Substitutions in a minibinder against a probable strigolactone esterase D14 homolog

Target, from Pentapetalae (possibly one domain of the protein): MVQSLLEALNVRVVGSGEKVLVLAHGVGTDQSAWQRILPYFVRDHRVVLYDLVCAGSVNPDYFDFRRYTSLDAFVDDLLAILDALRLGRCTYVGHSVSASIGILASIRRPDLFAKLILIGASPRFLNDKNYHGGFADGEIDTVFAAMEANYAAWVSGSRALG

Starting binder, 87 residues: GFSGGIMVIIIDEDGIIFIMNMELALKFMPIFLSDDLDKKLRDLKIFKKEVKKYLDKSEDKEDKKIYKELLKSIDKKIKKVKEKKKQ

Computed backbone of the complex, before any changes:
């Protein structure tokens, strides 16, 4: 039986309030990485937590190597989660690979994101450590360049923002 | 950029991009989470002063470029907050 995406990726929504906060973990961990900071937000935020498909806490049968060949599939997962939850525009906090995912997701669906907080390791550290995911420094630089081009044009040119 | 350090990028609700090191981000993150425009304006001015200290102390040419860009973003945000307060 195919488990729903929300169940497959261990999606949790905790806390209360009108503000929506999404916490997306980085390489080598899972949503438990955020546990220490949750108490600061659950009184005035609905906090969304989930596991990346590559996390050790996710059934490995869900990690289809034919699908997860680039960040696009991870972006699809995030957007599907947000669409299913229907919580409105969020503040998205992404660490490491999830910083890149959040940037790409926000470019595809600006209607779902109010703010991005992107916490990344230095690109040099990613190259110096035995990092073997599909998330090389070159991809990160390309994402940043796309973000600057798209957000700057979006902010500067064609419609009221904020 | 920031030699061996963790970079934090914040893109706020006005589309303004802030790039900074983790030390600055941890200290000033509350600005980006606050809805209080008066507090936000006061804290942005403190943030600006602190970034100027990092710029003045920096010996690395690439780090100086990053701090100068961050100062531009802070100034844009101060202007936006002042505009919102007038409404």
């Amino acid at each position: 039986m195919v488990q729903s995406l929300l169940e497959a990726l261990n999606v949790r929504v905790v806390g209360s309030g009108e503000k929506v906060l999404v916490l997306a973990h980085g390489v080598g961990t899972d949503q438990s990485a955020w546990q220490r900071i949750l108490p600061y937000f659950v009184r005035d935020h609905r906090v969304v937590l989930y596991d990346l498909v590559c996390a050790g806490s996710v059934n490995p049968d869900y990690f289809d190597f034919r699908r997860y060949t680039s960040l696009d599939a991870f972006v699809d997962d995030l957007l599907a989660i947000l669409d299913a939850l229907r919580l409105g525009r969020c503040t998205y906090v992404g660490h490491s690979v999830s910083a890149s995912i959040g940037i790409l997701a926000s470019i595809r669906r600006p209607d779902l994101f109010a703010k991005l907080i992107l916490i990344g390791a230095s690109p040099r550290f990613l190259n110096d450590k035995n990092y073997h995911g599909g998330f090389a420094d070159g991809e990160i630089d390309t994402v940043f360049a796309a973000m600057e081009a798209n957000y700057a044009a979006w902010v500067s040119g064609s419609r009221a923002l904020g | 950029g920031f030699s061996g350090g963790i970079m934090v990028i914040i893109i706020d609700e006005d589309g303004i991009i802030f790039i900074m090191n983790m030390e600055l981000a941890l200290k000033f993150m509350p600005i980006f989470l606050s809805d209080d425009l008066d507090k936000k304006l006061r804290d942005l001015k403190i943030f600006k002063k602190e970034v100027k200290k990092y710029l003045d102390k920096s010996e690395d040419k690439e780090d100086k470029k990053i701090y100068k860009e961050l100062l531009k973003s802070i100034d844009k945000k101060i202007k936006k907050v002042k505009e919102k307060k007038k409404q």

In the starting model, the binder's first strand paired with the target through backbone hydrogen bonds: M7 to G120, I9 to L118 and I11 to L116. From the binder's first helix, M29 rested on target I117 and L33 on target F41. Every structure and every gain, loss or tie described here was computed rather than measured. All substitutions were in the binder, each made on the best design so far, the parent sequence.

1. M7T+D56K was predicted to be harmless, and the parent sequence stayed. Threonine kept the backbone bond to target G120 but gave up methionine's contact with target F144. The binder shifted, and its E13 gained a backbone bond to target A114, perhaps compensating. Position 56, in the second helix, had no lasting target contact either way.

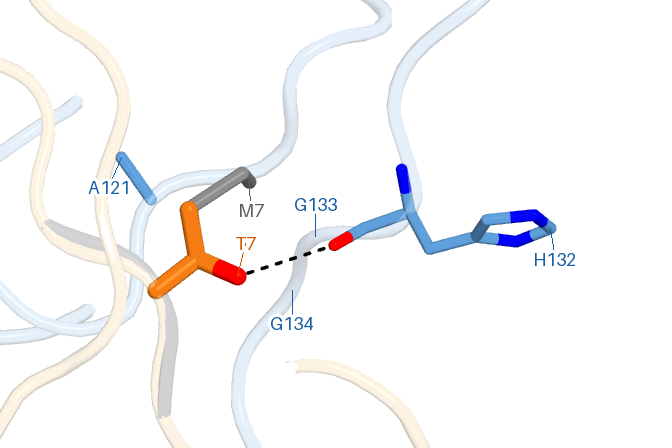
M7T near target A121 and H132, with the old side chain gray, the new one orange and target residues blue. Throughout, dashed lines are the polar contacts of just the one model drawn; the text follows the consensus of the predictions, so the two can differ.

2. E13H+M29K was predicted to be very harmful. The binder docked differently: loop residue 13 left target K115 and only grazed A121, while residue 29 moved from target I117 to I103. A charged lysine probably suited the hydrophobic I117 surface poorly, though the histidine may have contributed.

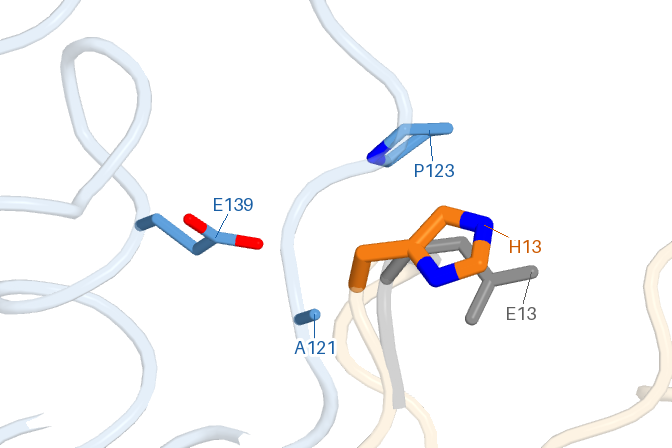
E13H with target A121, P123 and E139.

3. G4R+L33I came out as harmful in the prediction. The pose moved, and loop position 4 lost its faint contact with target S122 and R124. Isoleucine still reached target F41. Its branching may have fitted the helix less well, or arginine may have been unwelcome near target R124.

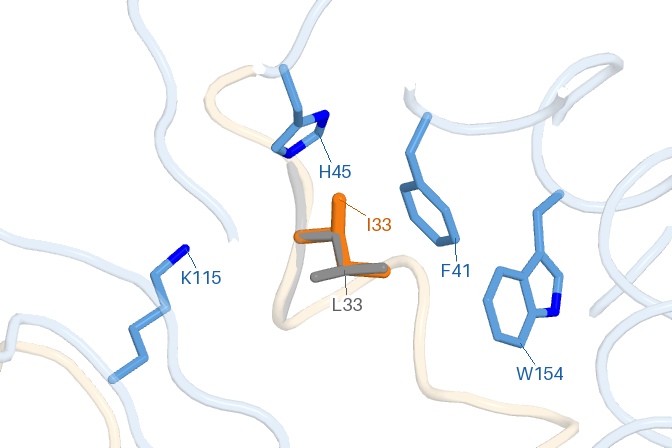
L33I with target F41, H45 and K115.

4. M7T+I66R was predicted to be helpful and became the parent sequence. T7 again held the bond to target G120 without touching F144. In the third helix, R66 reached target P123, where isoleucine had made no regular contact, and in the adjusted pose binder I9 met target L126. Since M7T had been part of a tie in candidate 1, arginine's long reach was the likelier cause, though it was never tested alone.

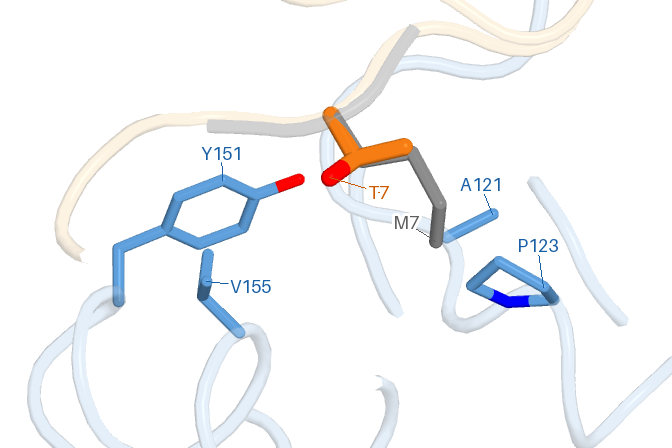
M7T with target A121, P123 and Y151.

5. For I9L+E13L, the predicted effect was severely harmful. No reliable docking emerged. I9 had lain against target L118, A121, P123 and L126, while E13 had bonded to target A114 and touched K115. Leucine favors strands less than isoleucine and cannot offer glutamate's charge, so either substitution could have mattered.

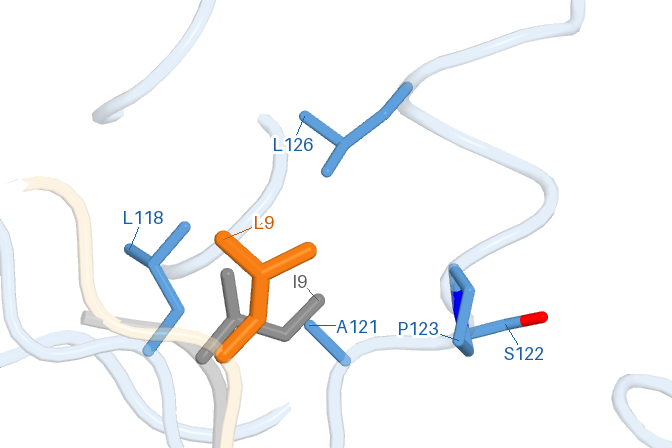
I9L with target L118, A121, P123 and L126.

6. G5L+V8M was predicted to be harmful. Methionine lay against target I117 and I119, whereas valine had only brushed I117 and L118, but the binder shifted and its E13 came off target K115. Loop position 5 stayed clear of the target. Losing valine's strand preference or glycine's flexibility may have outweighed the added packing.

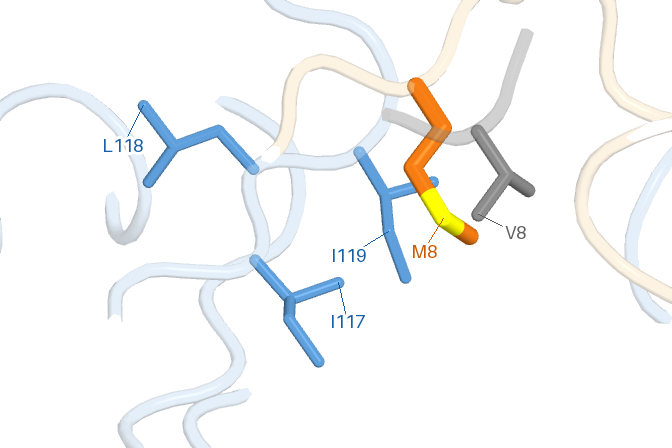
V8M with target I117, L118 and I119.

7. The prediction for E13D+I19M was harmful. Aspartate kept the contacts with target A114 and K115, and methionine, on the second strand, kept the one with target P123. The pose shifted, however, and binder F32 lost its backbone hydrogen bond to target K115. The substituted residues' own contacts did not explain the decline.

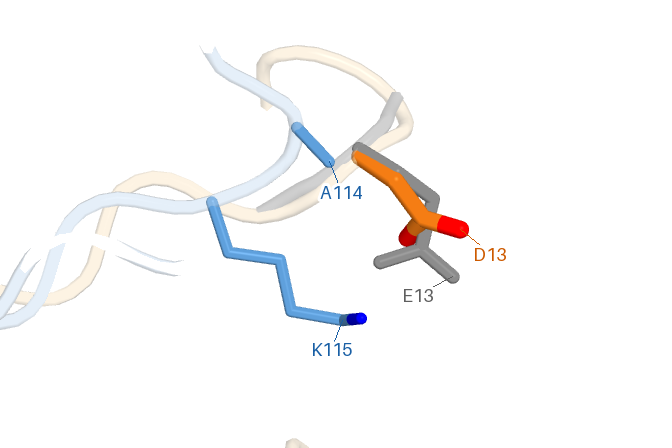
E13D with target A114 and K115.

8. I9Q+E13P was predicted to be strongly harmful. The binder could not be placed with confidence. Glutamine put a polar group in the position facing target L118 and L126. Proline, which has no backbone NH and constrains the chain, may have disrupted the bond to target A114.

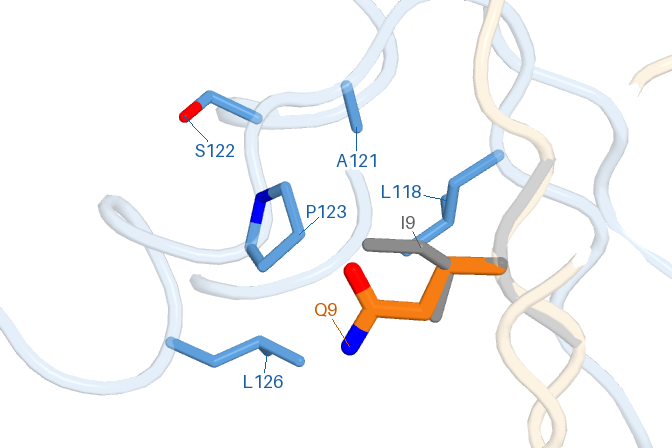
I9Q with target L118, P123 and L126.

9. G4E+L33W was very harmful by prediction. Tryptophan kept target F41, added T91 and I117, and hydrogen-bonded to H45, while position 4 remained unengaged. The binder moved, its E13 trading packing on target K115 for a salt bridge. Despite the extra contacts, the large ring may have disturbed how the helix sat.

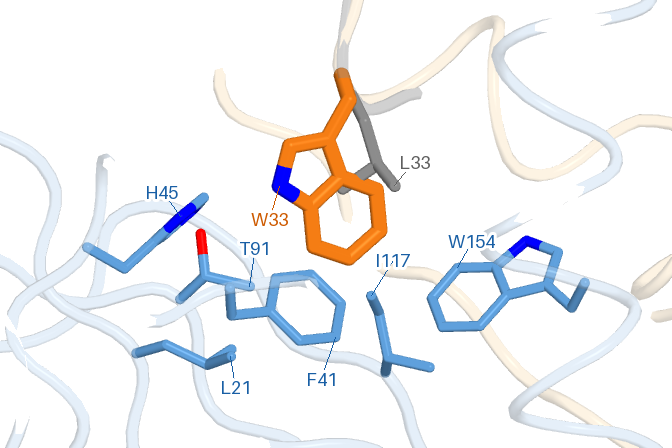
L33W with target F41, H45, T91 and I117.

10. S3K+N21P was predicted to be helpful and was carried forward. Neither position, one near the N-terminus and one on the second strand, touched the target consistently before or after. The pose shifted, but direct contacts offered no explanation. Proline may have stiffened the end of that strand.

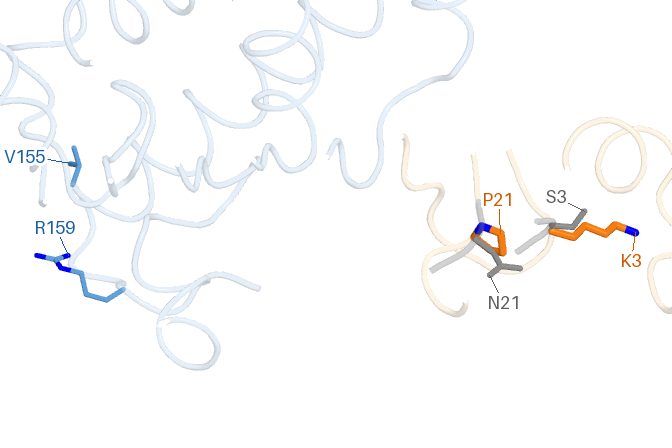
S3K+N21P with target V155 and R159.

11. I11V+D12R was predicted to be highly harmful. The model gave no dependable pose. I11 had both bonded to and packed against target L116, and D12 had lightly touched target A114 and K115. Valine offered less hydrophobic surface, and arginine brought positive charge near the lysine, both plausible costs.

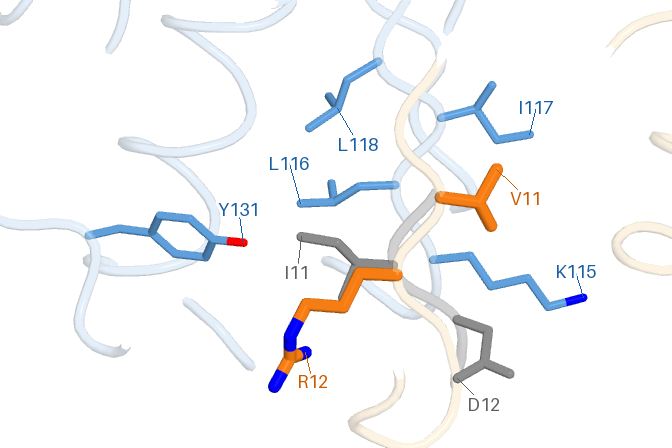
I11V+D12R with target K115, L116 and L118.

12. With D12P+M29A, the predicted result was very harmful. The binder's placement became uncertain. Proline could have distorted the end of the pairing strand beside target A114 and K115, and alanine was probably too short to cover target I117 as methionine had.

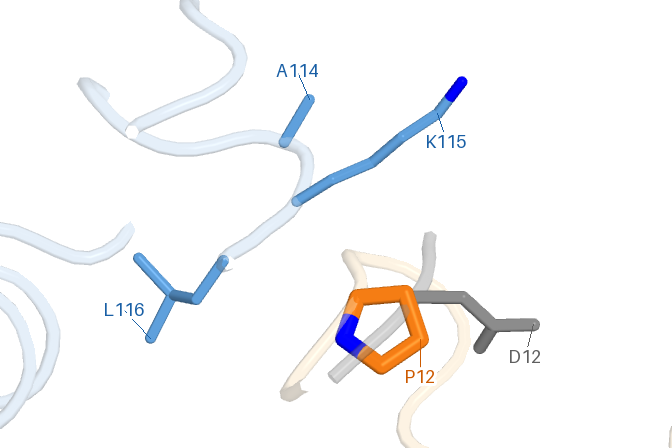
D12P with target A114, K115 and L116.

13. I9W+E13P was predicted to be severely harmful. No convincing complex formed in the model. Tryptophan may have been too bulky for isoleucine's place against target L118 and A121. Proline also replaced the glutamate lying on target K115, as in candidate 8, so the two effects could not be separated.

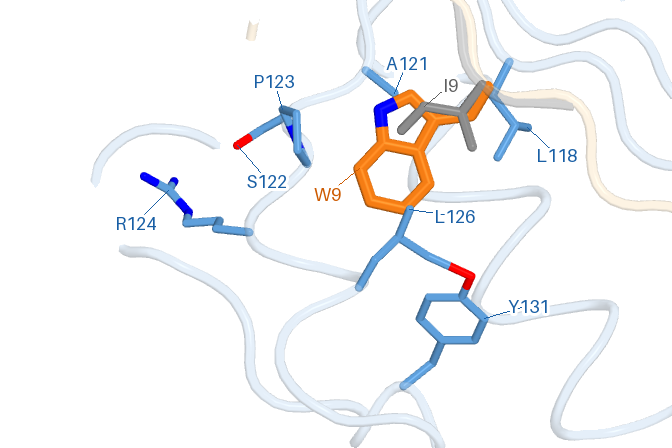
I9W with target L118, A121 and L126.

14. V8K+I9V emerged as strongly harmful in the prediction. The docking was unresolved. Lysine put a charge where valine had met hydrophobic target I119, and V9 shortened the side chain covering target L118 and A121. Either could have loosened the strand pairing.

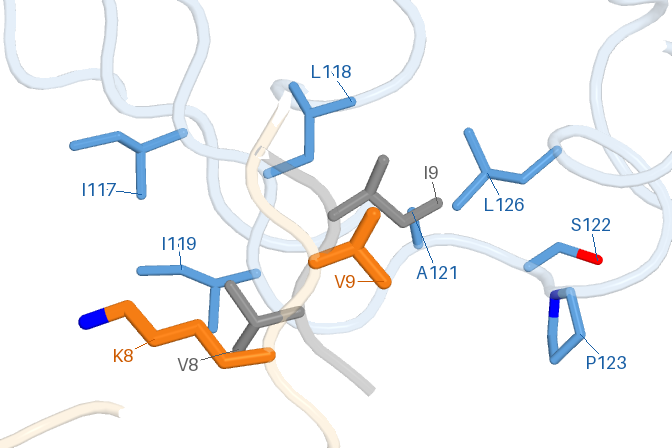
V8K+I9V with target I117, L118, I119 and A121.

15. I6E+T7Q was predicted to be harmful. Glutamine kept the bond to target G120 and reached P123, and binder E13 regained its bond to target A114. Loop residue E6 leaned on target G120, which isoleucine had only skimmed, but came close to target E139. Repulsion between the acids may have outweighed those additions.

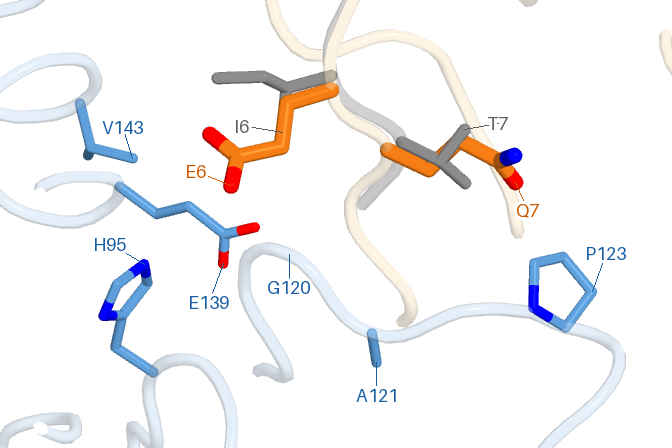
I6E+T7Q with target G120, P123 and E139.

16. The predicted effect of I6H+I11Y was very harmful. Histidine lost the slight contact with target I119 and G120. Tyrosine preserved both the bond and the packing with target L116, but the binder shifted, and its E13 formed a salt bridge with target K115. The contacts poorly explained so large a drop, though tyrosine's bulk may have strained the fit.

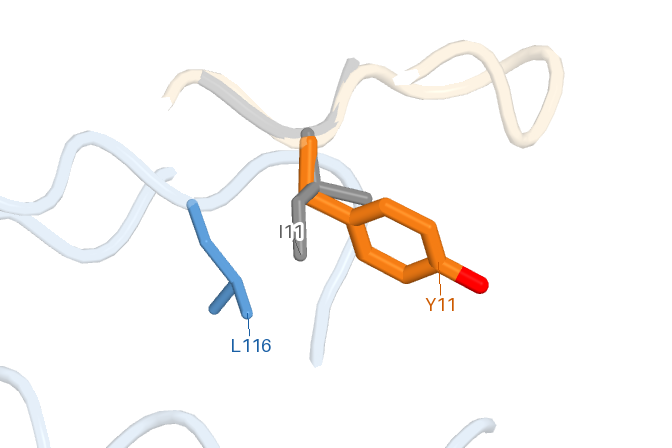
I11Y with target L116.

17. M29I+Y54F was predicted to be very helpful and became the parent sequence. Isoleucine stayed on target I117, and position 54, in the second helix, remained off the interface. Binder F32 exchanged its backbone bond to target K115 for packing against K115 and I117, and binder E13 bonded to target A114. The more rigid isoleucine may have seated the helix better, or phenylalanine may have improved the binder's own core.

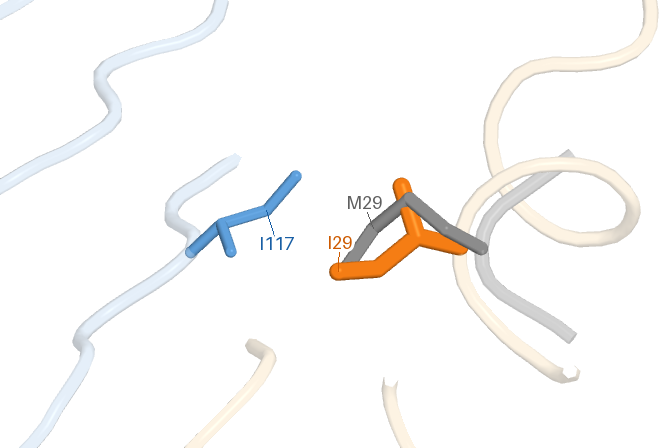
M29I with target I117.

18. I17M+L33W was predicted to be very harmful. Methionine, on the second strand, made fuller contact with target L126, and tryptophan again added target T91, I117 and H45 to F41. However, binder F32 lost its packing on target K115 and I117, while binder K40 moved away from the like charge of K115. Together with candidate 9, this suggested that tryptophan was too large here.

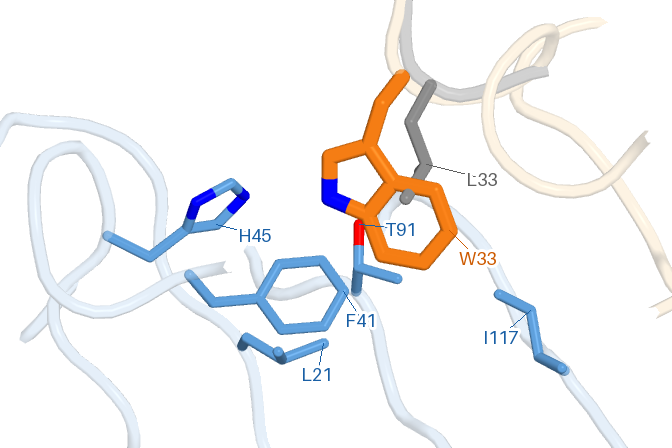
L33W with target F41, H45, T91 and I117.

The best design was candidate 17, carrying S3K+M7T+N21P+M29I+Y54F+I66R. It was predicted to be far better than the start, with a confidently modelled interface.

Final sequence: GFKGGITVIIIDEDGIIFIMPMELALKFIPIFLSDDLDKKLRDLKIFKKEVKKFLDKSEDKEDKKRYKELLKSIDKKIKKVKEKKKQ

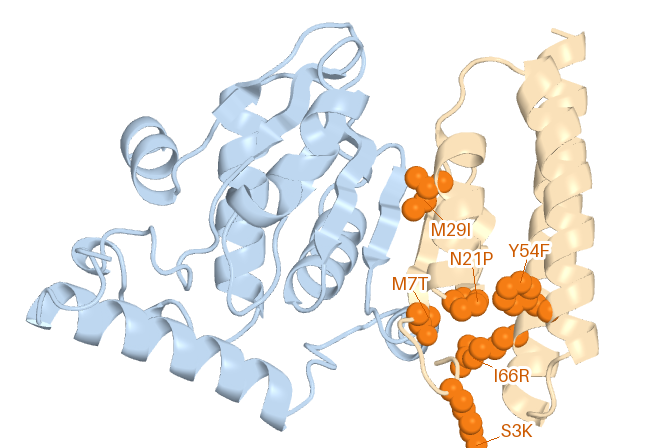
The final complex, with the target pale blue, the binder pale orange and side chains that differ from the start as orange spheres.

The predictions favored a binder strand paired with target L116, L118 and G120 through positions 11, 9 and 7. Threonine sufficed at 7, while 8 to 11 carried branched hydrophobic side chains: V8 on target I119, I9 on L118 and A121, I10 on I117, and I11 on L116. Beside that strand, the models favored a snug hydrophobic helix face, with binder I29 and F32 on target I117 and binder L33 on target F41. At the edges, binder E13 bonded through its backbone to target A114, binder D35 formed a salt bridge with target K19, and binder R66 rested on target P123.

Because substitutions came in pairs, the cautions are inferences. The predictions argued against charge at 8 or 29, alanine at 29, replacing I9 or I11, proline at 12 or 13, tryptophan at 33, and an acid near target E139. Extra contacts often accompanied a worse prediction, so a well-seated strand and helix appeared to matter more than larger side chains.